Designing a minibinder, one substitution at a time

The target is a bacterial bifunctional deaminase-reductase C-terminal domain-containing protein from Bacteroidales.

Target sequence: MGKVQILAVLTMDGCHSSELYGKAYEDLRLDRCDIDKIGENALYHVTPDYSISMLDEWRKDNTNICYLAEATPDNSDYINGLLRMRVVDEIILYTVPFISGTGRHFFKSALPEARWTLSSQKSYSNGVYRSIYTRKETMK

Starting binder sequence: SPSSAAAKVEKMSKALLRHLKPAKEKGYTLDSVSGLGSDFDFDTLDFDDDNILFDFADKTTLNFSRKNSKGKEVEVTIEFTQ

Every structure and outcome here comes from computational prediction, and none has been measured.

Q: R18, in the binder's first helix, rests against target W58, forms a salt bridge with target D61 and hydrogen bonds through its backbone to target Y44. What does R18E do?

A: Predicted affinity decreases sharply, and the candidate cannot be placed reliably on the target. Glutamate probably brings a negative charge close to the acidic D61 while offering W58 less surface. R18 stays.

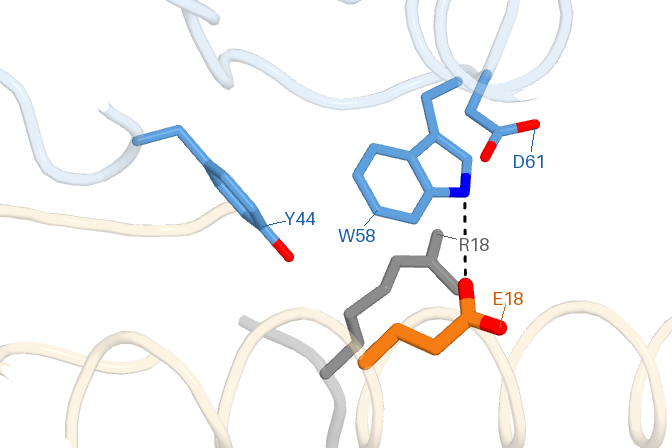
R18E beside target Y44, W58 and D61, with the old side chain in gray, the new one in orange and target residues in blue. In every panel, a dashed line is a polar contact in that particular model; the discussion ignores those that don't recur across predictions.

Q: Binder P22, a turn further along the helix, lies against target L43 and Y44. How does P22A fare?

A: Predicted affinity increases. Alanine keeps both contacts, and the backbone of binder H19 gains a hydrogen bond to target Y44. Proline tends to distort helices, so removing it may let this one settle better. P22A enters the parent sequence, the running best on which each new candidate is built.

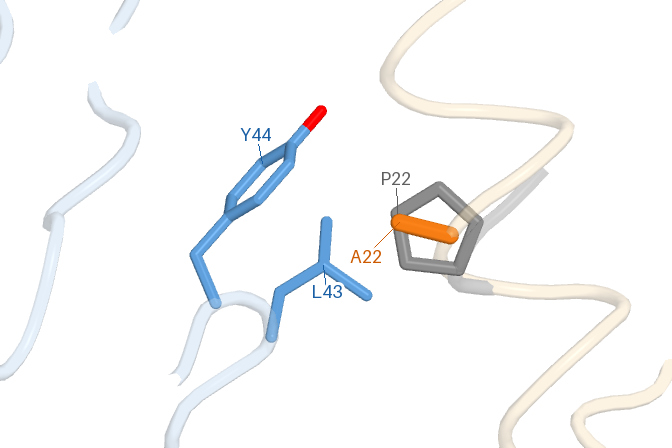
P22A with target L43 and Y44.

Q: Binder A5, early in the first helix, has no lasting contact with the target. What follows from A5P?

A: Predicted affinity is about the same. Proline makes no lasting contact either. Elsewhere, binder K11 loses a salt bridge with target D61, and binder K72 no longer sits near the like-charged target K37. These changes may offset each other. The parent sequence keeps A5.

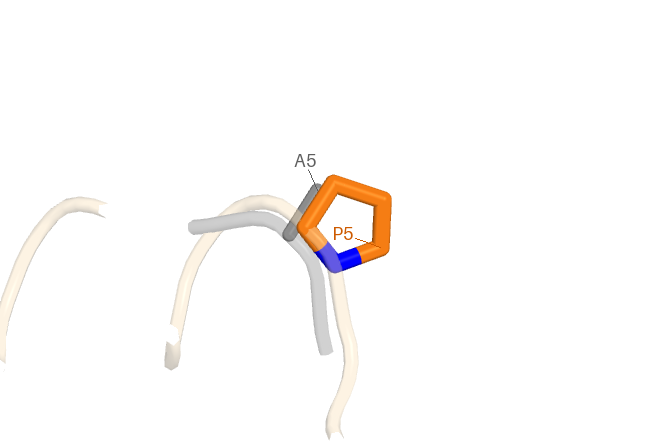
A5P, with no target residue near enough to be drawn.

Q: Binder R18 contacts target Y44, W58 and D61. What happens with R18L?

A: The candidate's predicted affinity decreases. Leucine still leans on W58, but the salt bridge and the backbone hydrogen bond are gone. A hydrophobic side chain seems to do only part of arginine's job, and R18 is retained.

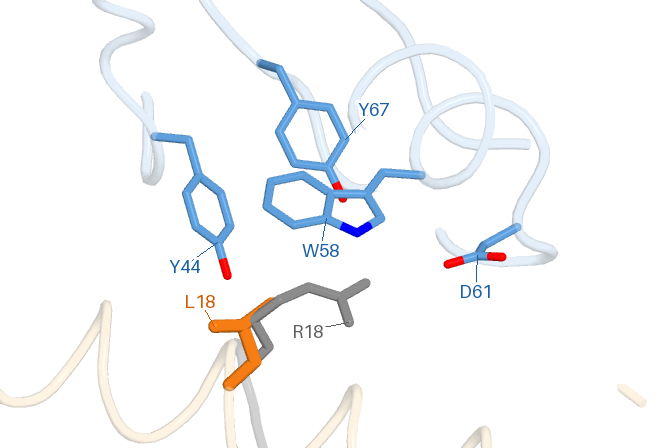
R18L with target Y44, W58, D61 and Y67.

Q: H19, in the binder's first helix, hydrogen bonds to target Y44 and nestles against target Y44 and I65. What is the effect of H19L?

A: There is little change in predicted affinity. Leucine touches target L43 and I65, while the hydrogen bonds from binder positions 18 and 19 to Y44 disappear. Binder R18 gains a hydrogen bond to target Y67, and binder Y28 and I78 now meet L43. The new contacts plausibly compensate for the lost ones. H19 remains.

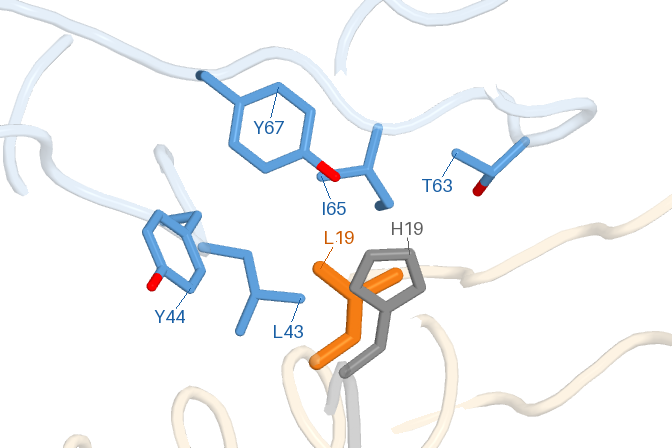
H19L among target L43, Y44, T63, I65 and Y67.

Q: R66, on the binder's second strand, hydrogen bonds to the backbone of target E40. How does R66Y compare with the parent sequence?

A: Predicted affinity decreases greatly, and no dependable bound arrangement emerges. A rigid tyrosine may be unable to reach the same backbone group, and it lacks the positive charge that would suit an acidic neighbor. R66 is kept.

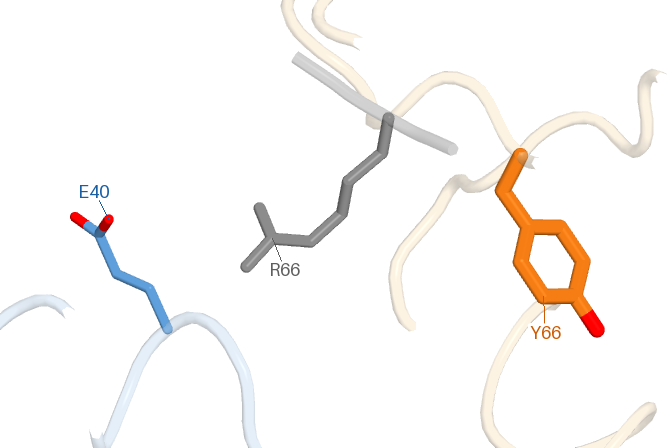
R66Y laid onto the earlier design's pose, beside target E40.

Q: K26, in the binder's first helix, lies along target L43 and hydrogen bonds to target H45 and the backbone of target A42. What does K26Y bring?

A: It brings a decrease in predicted affinity. Tyrosine keeps the L43 contact, which binder H19 now shares, but makes neither hydrogen bond. Binder R66 and N68 also lose contacts with target E40, although binder K72 moves clear of target K37. Lysine probably fits because it combines a nonpolar stem with a hydrogen-bonding tip, and it stays.

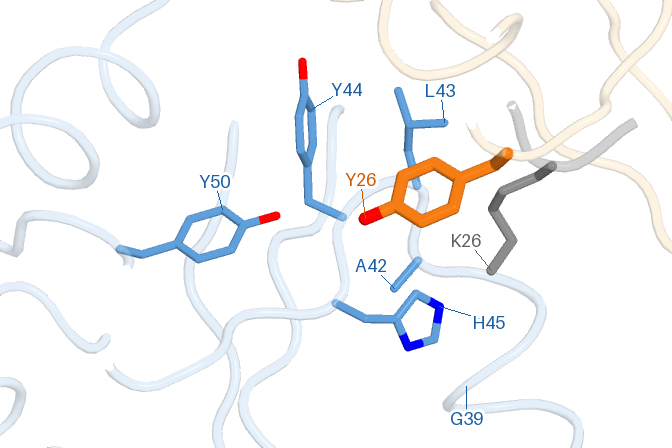
K26Y with nearby target residues, including A42, L43 and H45.

Q: F80, on the binder's third strand, sits against target T63. What comes of F80M?

A: This candidate's predicted affinity increases. Methionine still touches T63, and binder I78 now reaches target L43, though binder T81 loses a hydrogen bond to target N62 while keeping its backbone pairing there. A slimmer, more flexible side chain may help the strand seat itself. F80M joins P22A in the parent sequence.

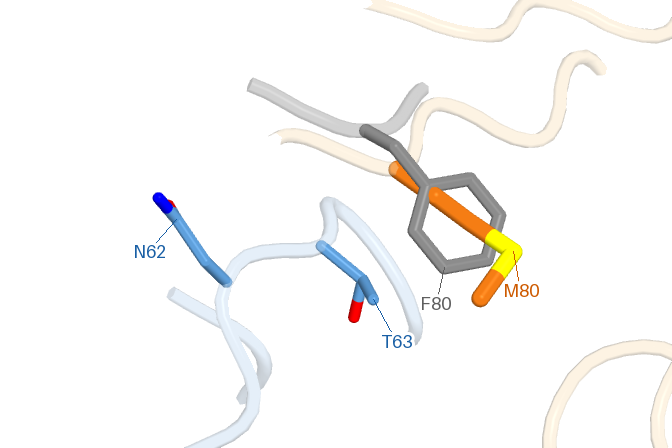
F80M with target N62 and T63.

Q: A23, in the binder's first helix, only grazes target L43. What does A23I do?

A: Predicted affinity decreases. Isoleucine makes fuller contact with L43, binder A15 meets target D61, and binder H19 hydrogen bonds to target D61 and T63. However, binder I78 leaves L43, and binder T81 loses its backbone pairing with target N62. The added bulk may shift the helix at the strand's expense. A23 is retained.

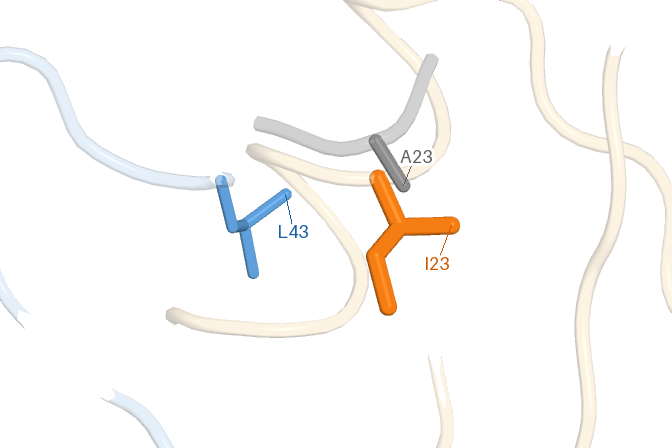
A23I beside target L43.

Q: E79, on the binder's third strand, touches target N64 and hydrogen bonds to it through its own backbone. How does E79V fare?

A: Predicted affinity holds roughly steady. Valine preserves these contacts, and binder T81 adds a hydrogen bond to the backbone of target N62. Position 79 appears to work mainly through its backbone, which valine supplies equally well. The parent sequence is unchanged.

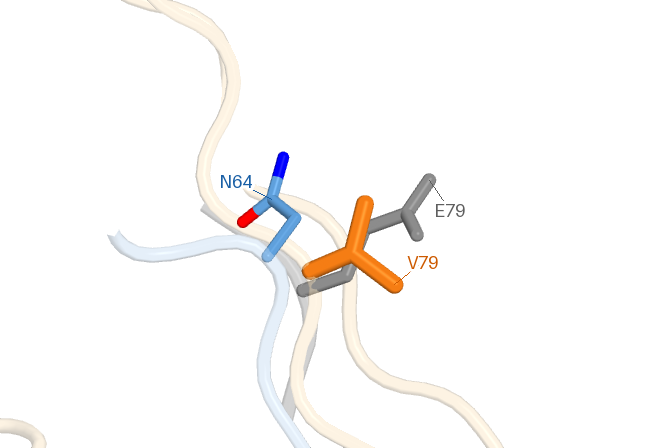
E79V beside target N64.

Q: Binder I78, on the same strand, rests against target L43 and I65. What happens with I78E?

A: A large decrease in predicted affinity follows, with no trustworthy placement of the binder. Burying a charged group against these hydrophobic side chains would be costly, which is the likely explanation. I78 stays.

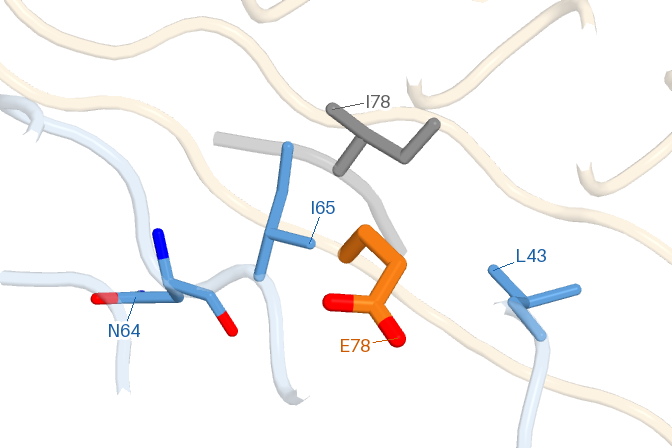
I78E with target L43, N64 and I65.

Q: In the current parent sequence, binder R18 touches target W58 and hydrogen bonds through its backbone to target Y44. What is the effect of R18I?

A: Predicted affinity decreases steeply. Isoleucine loses W58 and merely brushes Y44, although binder Y28 gains a hydrogen bond to the backbone of target E40. This parent sequence shows no salt bridge from R18 to target D61, so charge is probably only part of the story. Isoleucine branches close to the backbone and may not extend to W58 as arginine and leucine do. R18 remains.

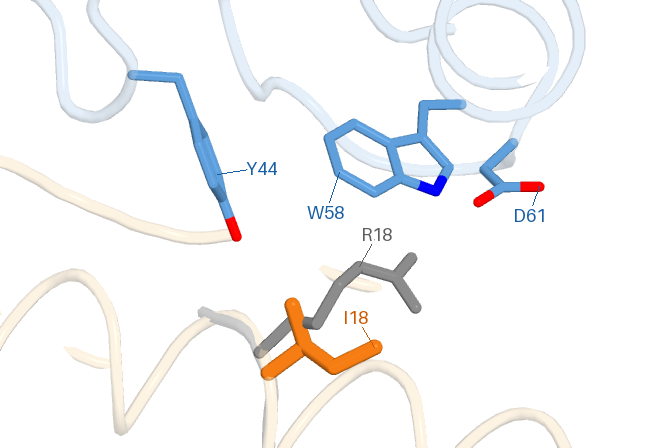
R18I with target Y44, W58 and D61.

Q: Binder E79 lies against target N64, paired backbone to backbone. What follows from E79Q?

A: Predicted affinity is essentially unchanged, as are the contacts. Together with the valine result, this suggests that the negative charge contributes little here. The substitution is not carried forward.

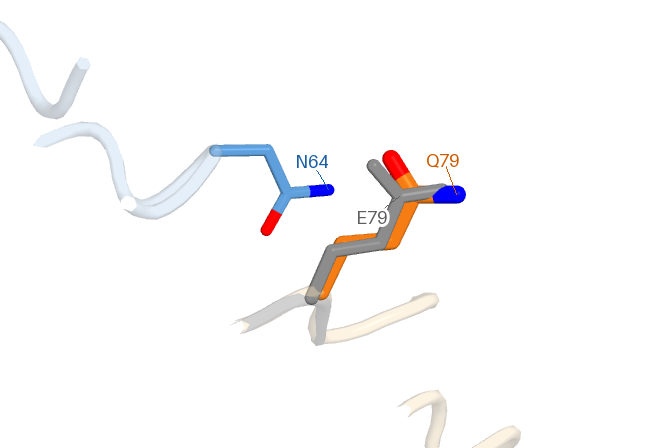
E79Q beside target N64.

Q: M80, on the binder's third strand, contacts target T63. How does M80L compare?

A: With leucine, predicted affinity decreases. The T63 contact persists, binder H19 also touches T63, and binder T81 regains a hydrogen bond to target N62, but binder I78 loses target L43. The strand contacts resemble those with phenylalanine, so methionine's advantage may lie in letting I78 reach L43. M80 is kept.

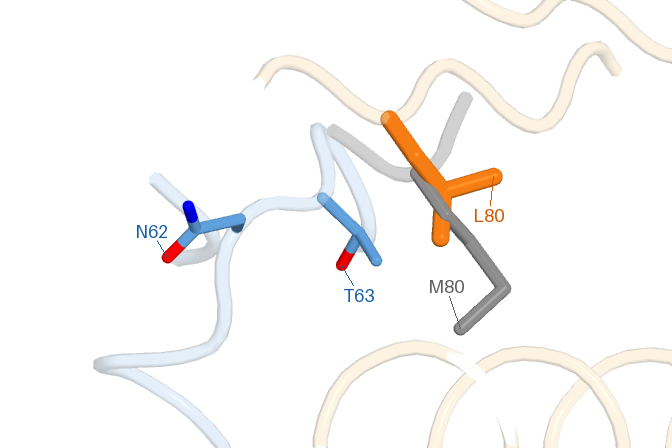
M80L with target N62 and T63.

Q: Y28, in a binder loop, makes only glancing contact with target E40. What does Y28R do?

A: Predicted affinity decreases greatly, and the bound position becomes uncertain. So faint a contact does not explain the result, especially as arginine might be expected to suit a glutamate. Tyrosine could be supporting the binder's own fold. Y28 stays.

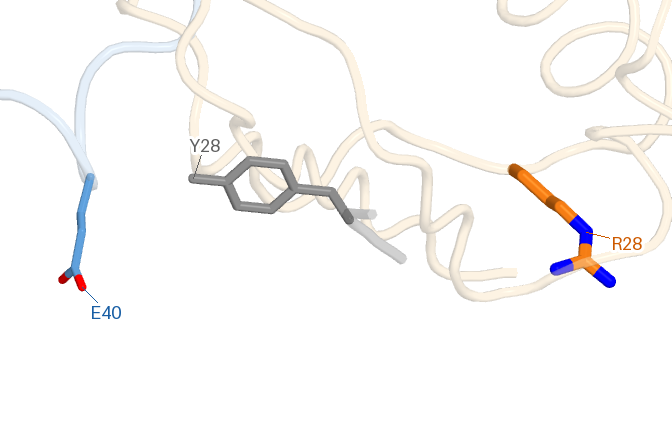
Y28R laid onto the earlier design's pose, near target E40.

Q: N68, on the binder's second strand, sits against target E40 and hydrogen bonds to it. What comes of N68I?

A: There is a large decrease in predicted affinity, and the complex cannot be modelled with confidence. Isoleucine's side chain cannot donate a hydrogen bond, so it probably leaves the charged E40 facing a nonpolar surface. N68 is retained.

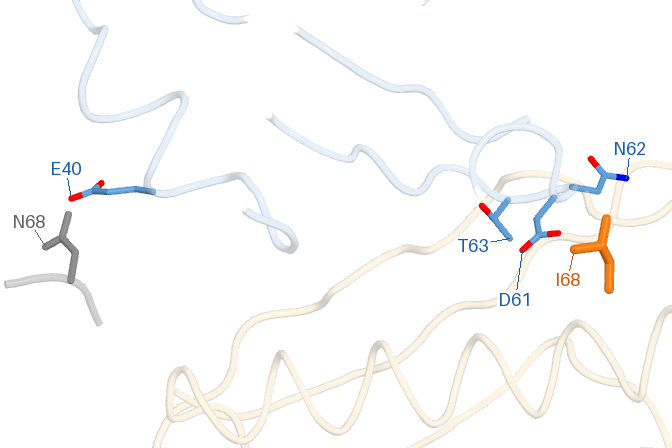
N68I laid onto the earlier design's pose, with target E40, D61, N62 and T63.

Q: A22, in the binder's first helix, touches target L43 and Y44. How does A22L fare?

A: Predicted affinity stays about level. Leucine touches the same residues, and binder Y28 gains contact with L43. Binder K26 moves a hydrogen bond from the backbone of target A42 to that of L43, while the backbones of binder R18 and H19 lose theirs to Y44. The extra packing may balance those losses. The parent sequence keeps A22.

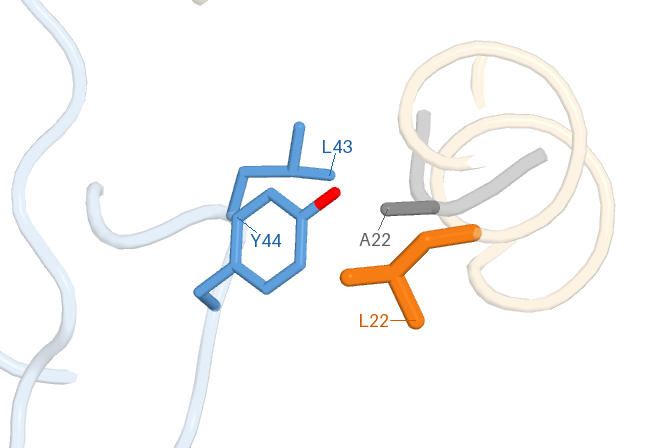
A22L with target L43 and Y44.

The best design overall is P22A+F80M, with a large increase in predicted affinity over the start and a confidently modelled interface.

Final binder sequence: SPSSAAAKVEKMSKALLRHLKAAKEKGYTLDSVSGLGSDFDFDTLDFDDDNILFDFADKTTLNFSRKNSKGKEVEVTIEMTQ

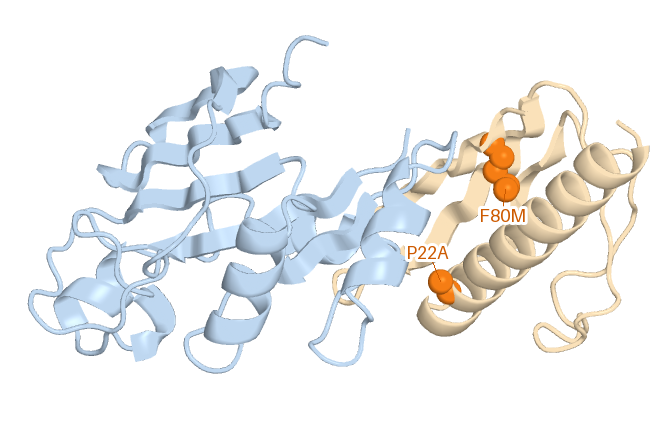
The whole final complex, with the target in pale blue, the binder in pale orange and the side chains changed by P22A+F80M as orange spheres.

The predictions favor a binder whose helix and third strand together cover target L43, Y44 and I65. On the helix, they favor arginine at 18 to reach target W58, and lysine at 26 to lie along L43 while bonding to target A42 and H45. Binder position 22 does better with alanine than proline and also accepts leucine, whereas position 23 prefers alanine to the bulkier isoleucine. Histidine and leucine serve similarly at 19.

On the binder's third strand, the backbones of T77, E79 and T81 hydrogen bond to target N64 and N62. Here the predictions favor hydrophobic isoleucine at 78 and flexible methionine over phenylalanine or leucine at 80, while 79 tolerates glutamate, glutamine or valine. Around target E40, they favor the binder's hydrogen bond donors R66 and N68, with tyrosine kept at 28.

The binder substitutions to avoid, on these predictions, are acidic residues at 18 or 78, leucine or isoleucine at 18, tyrosine at 26 or 66, isoleucine at 68 and arginine at 28. Added packing at one position appears to be a poor trade when it costs polar contacts or unseats the third strand.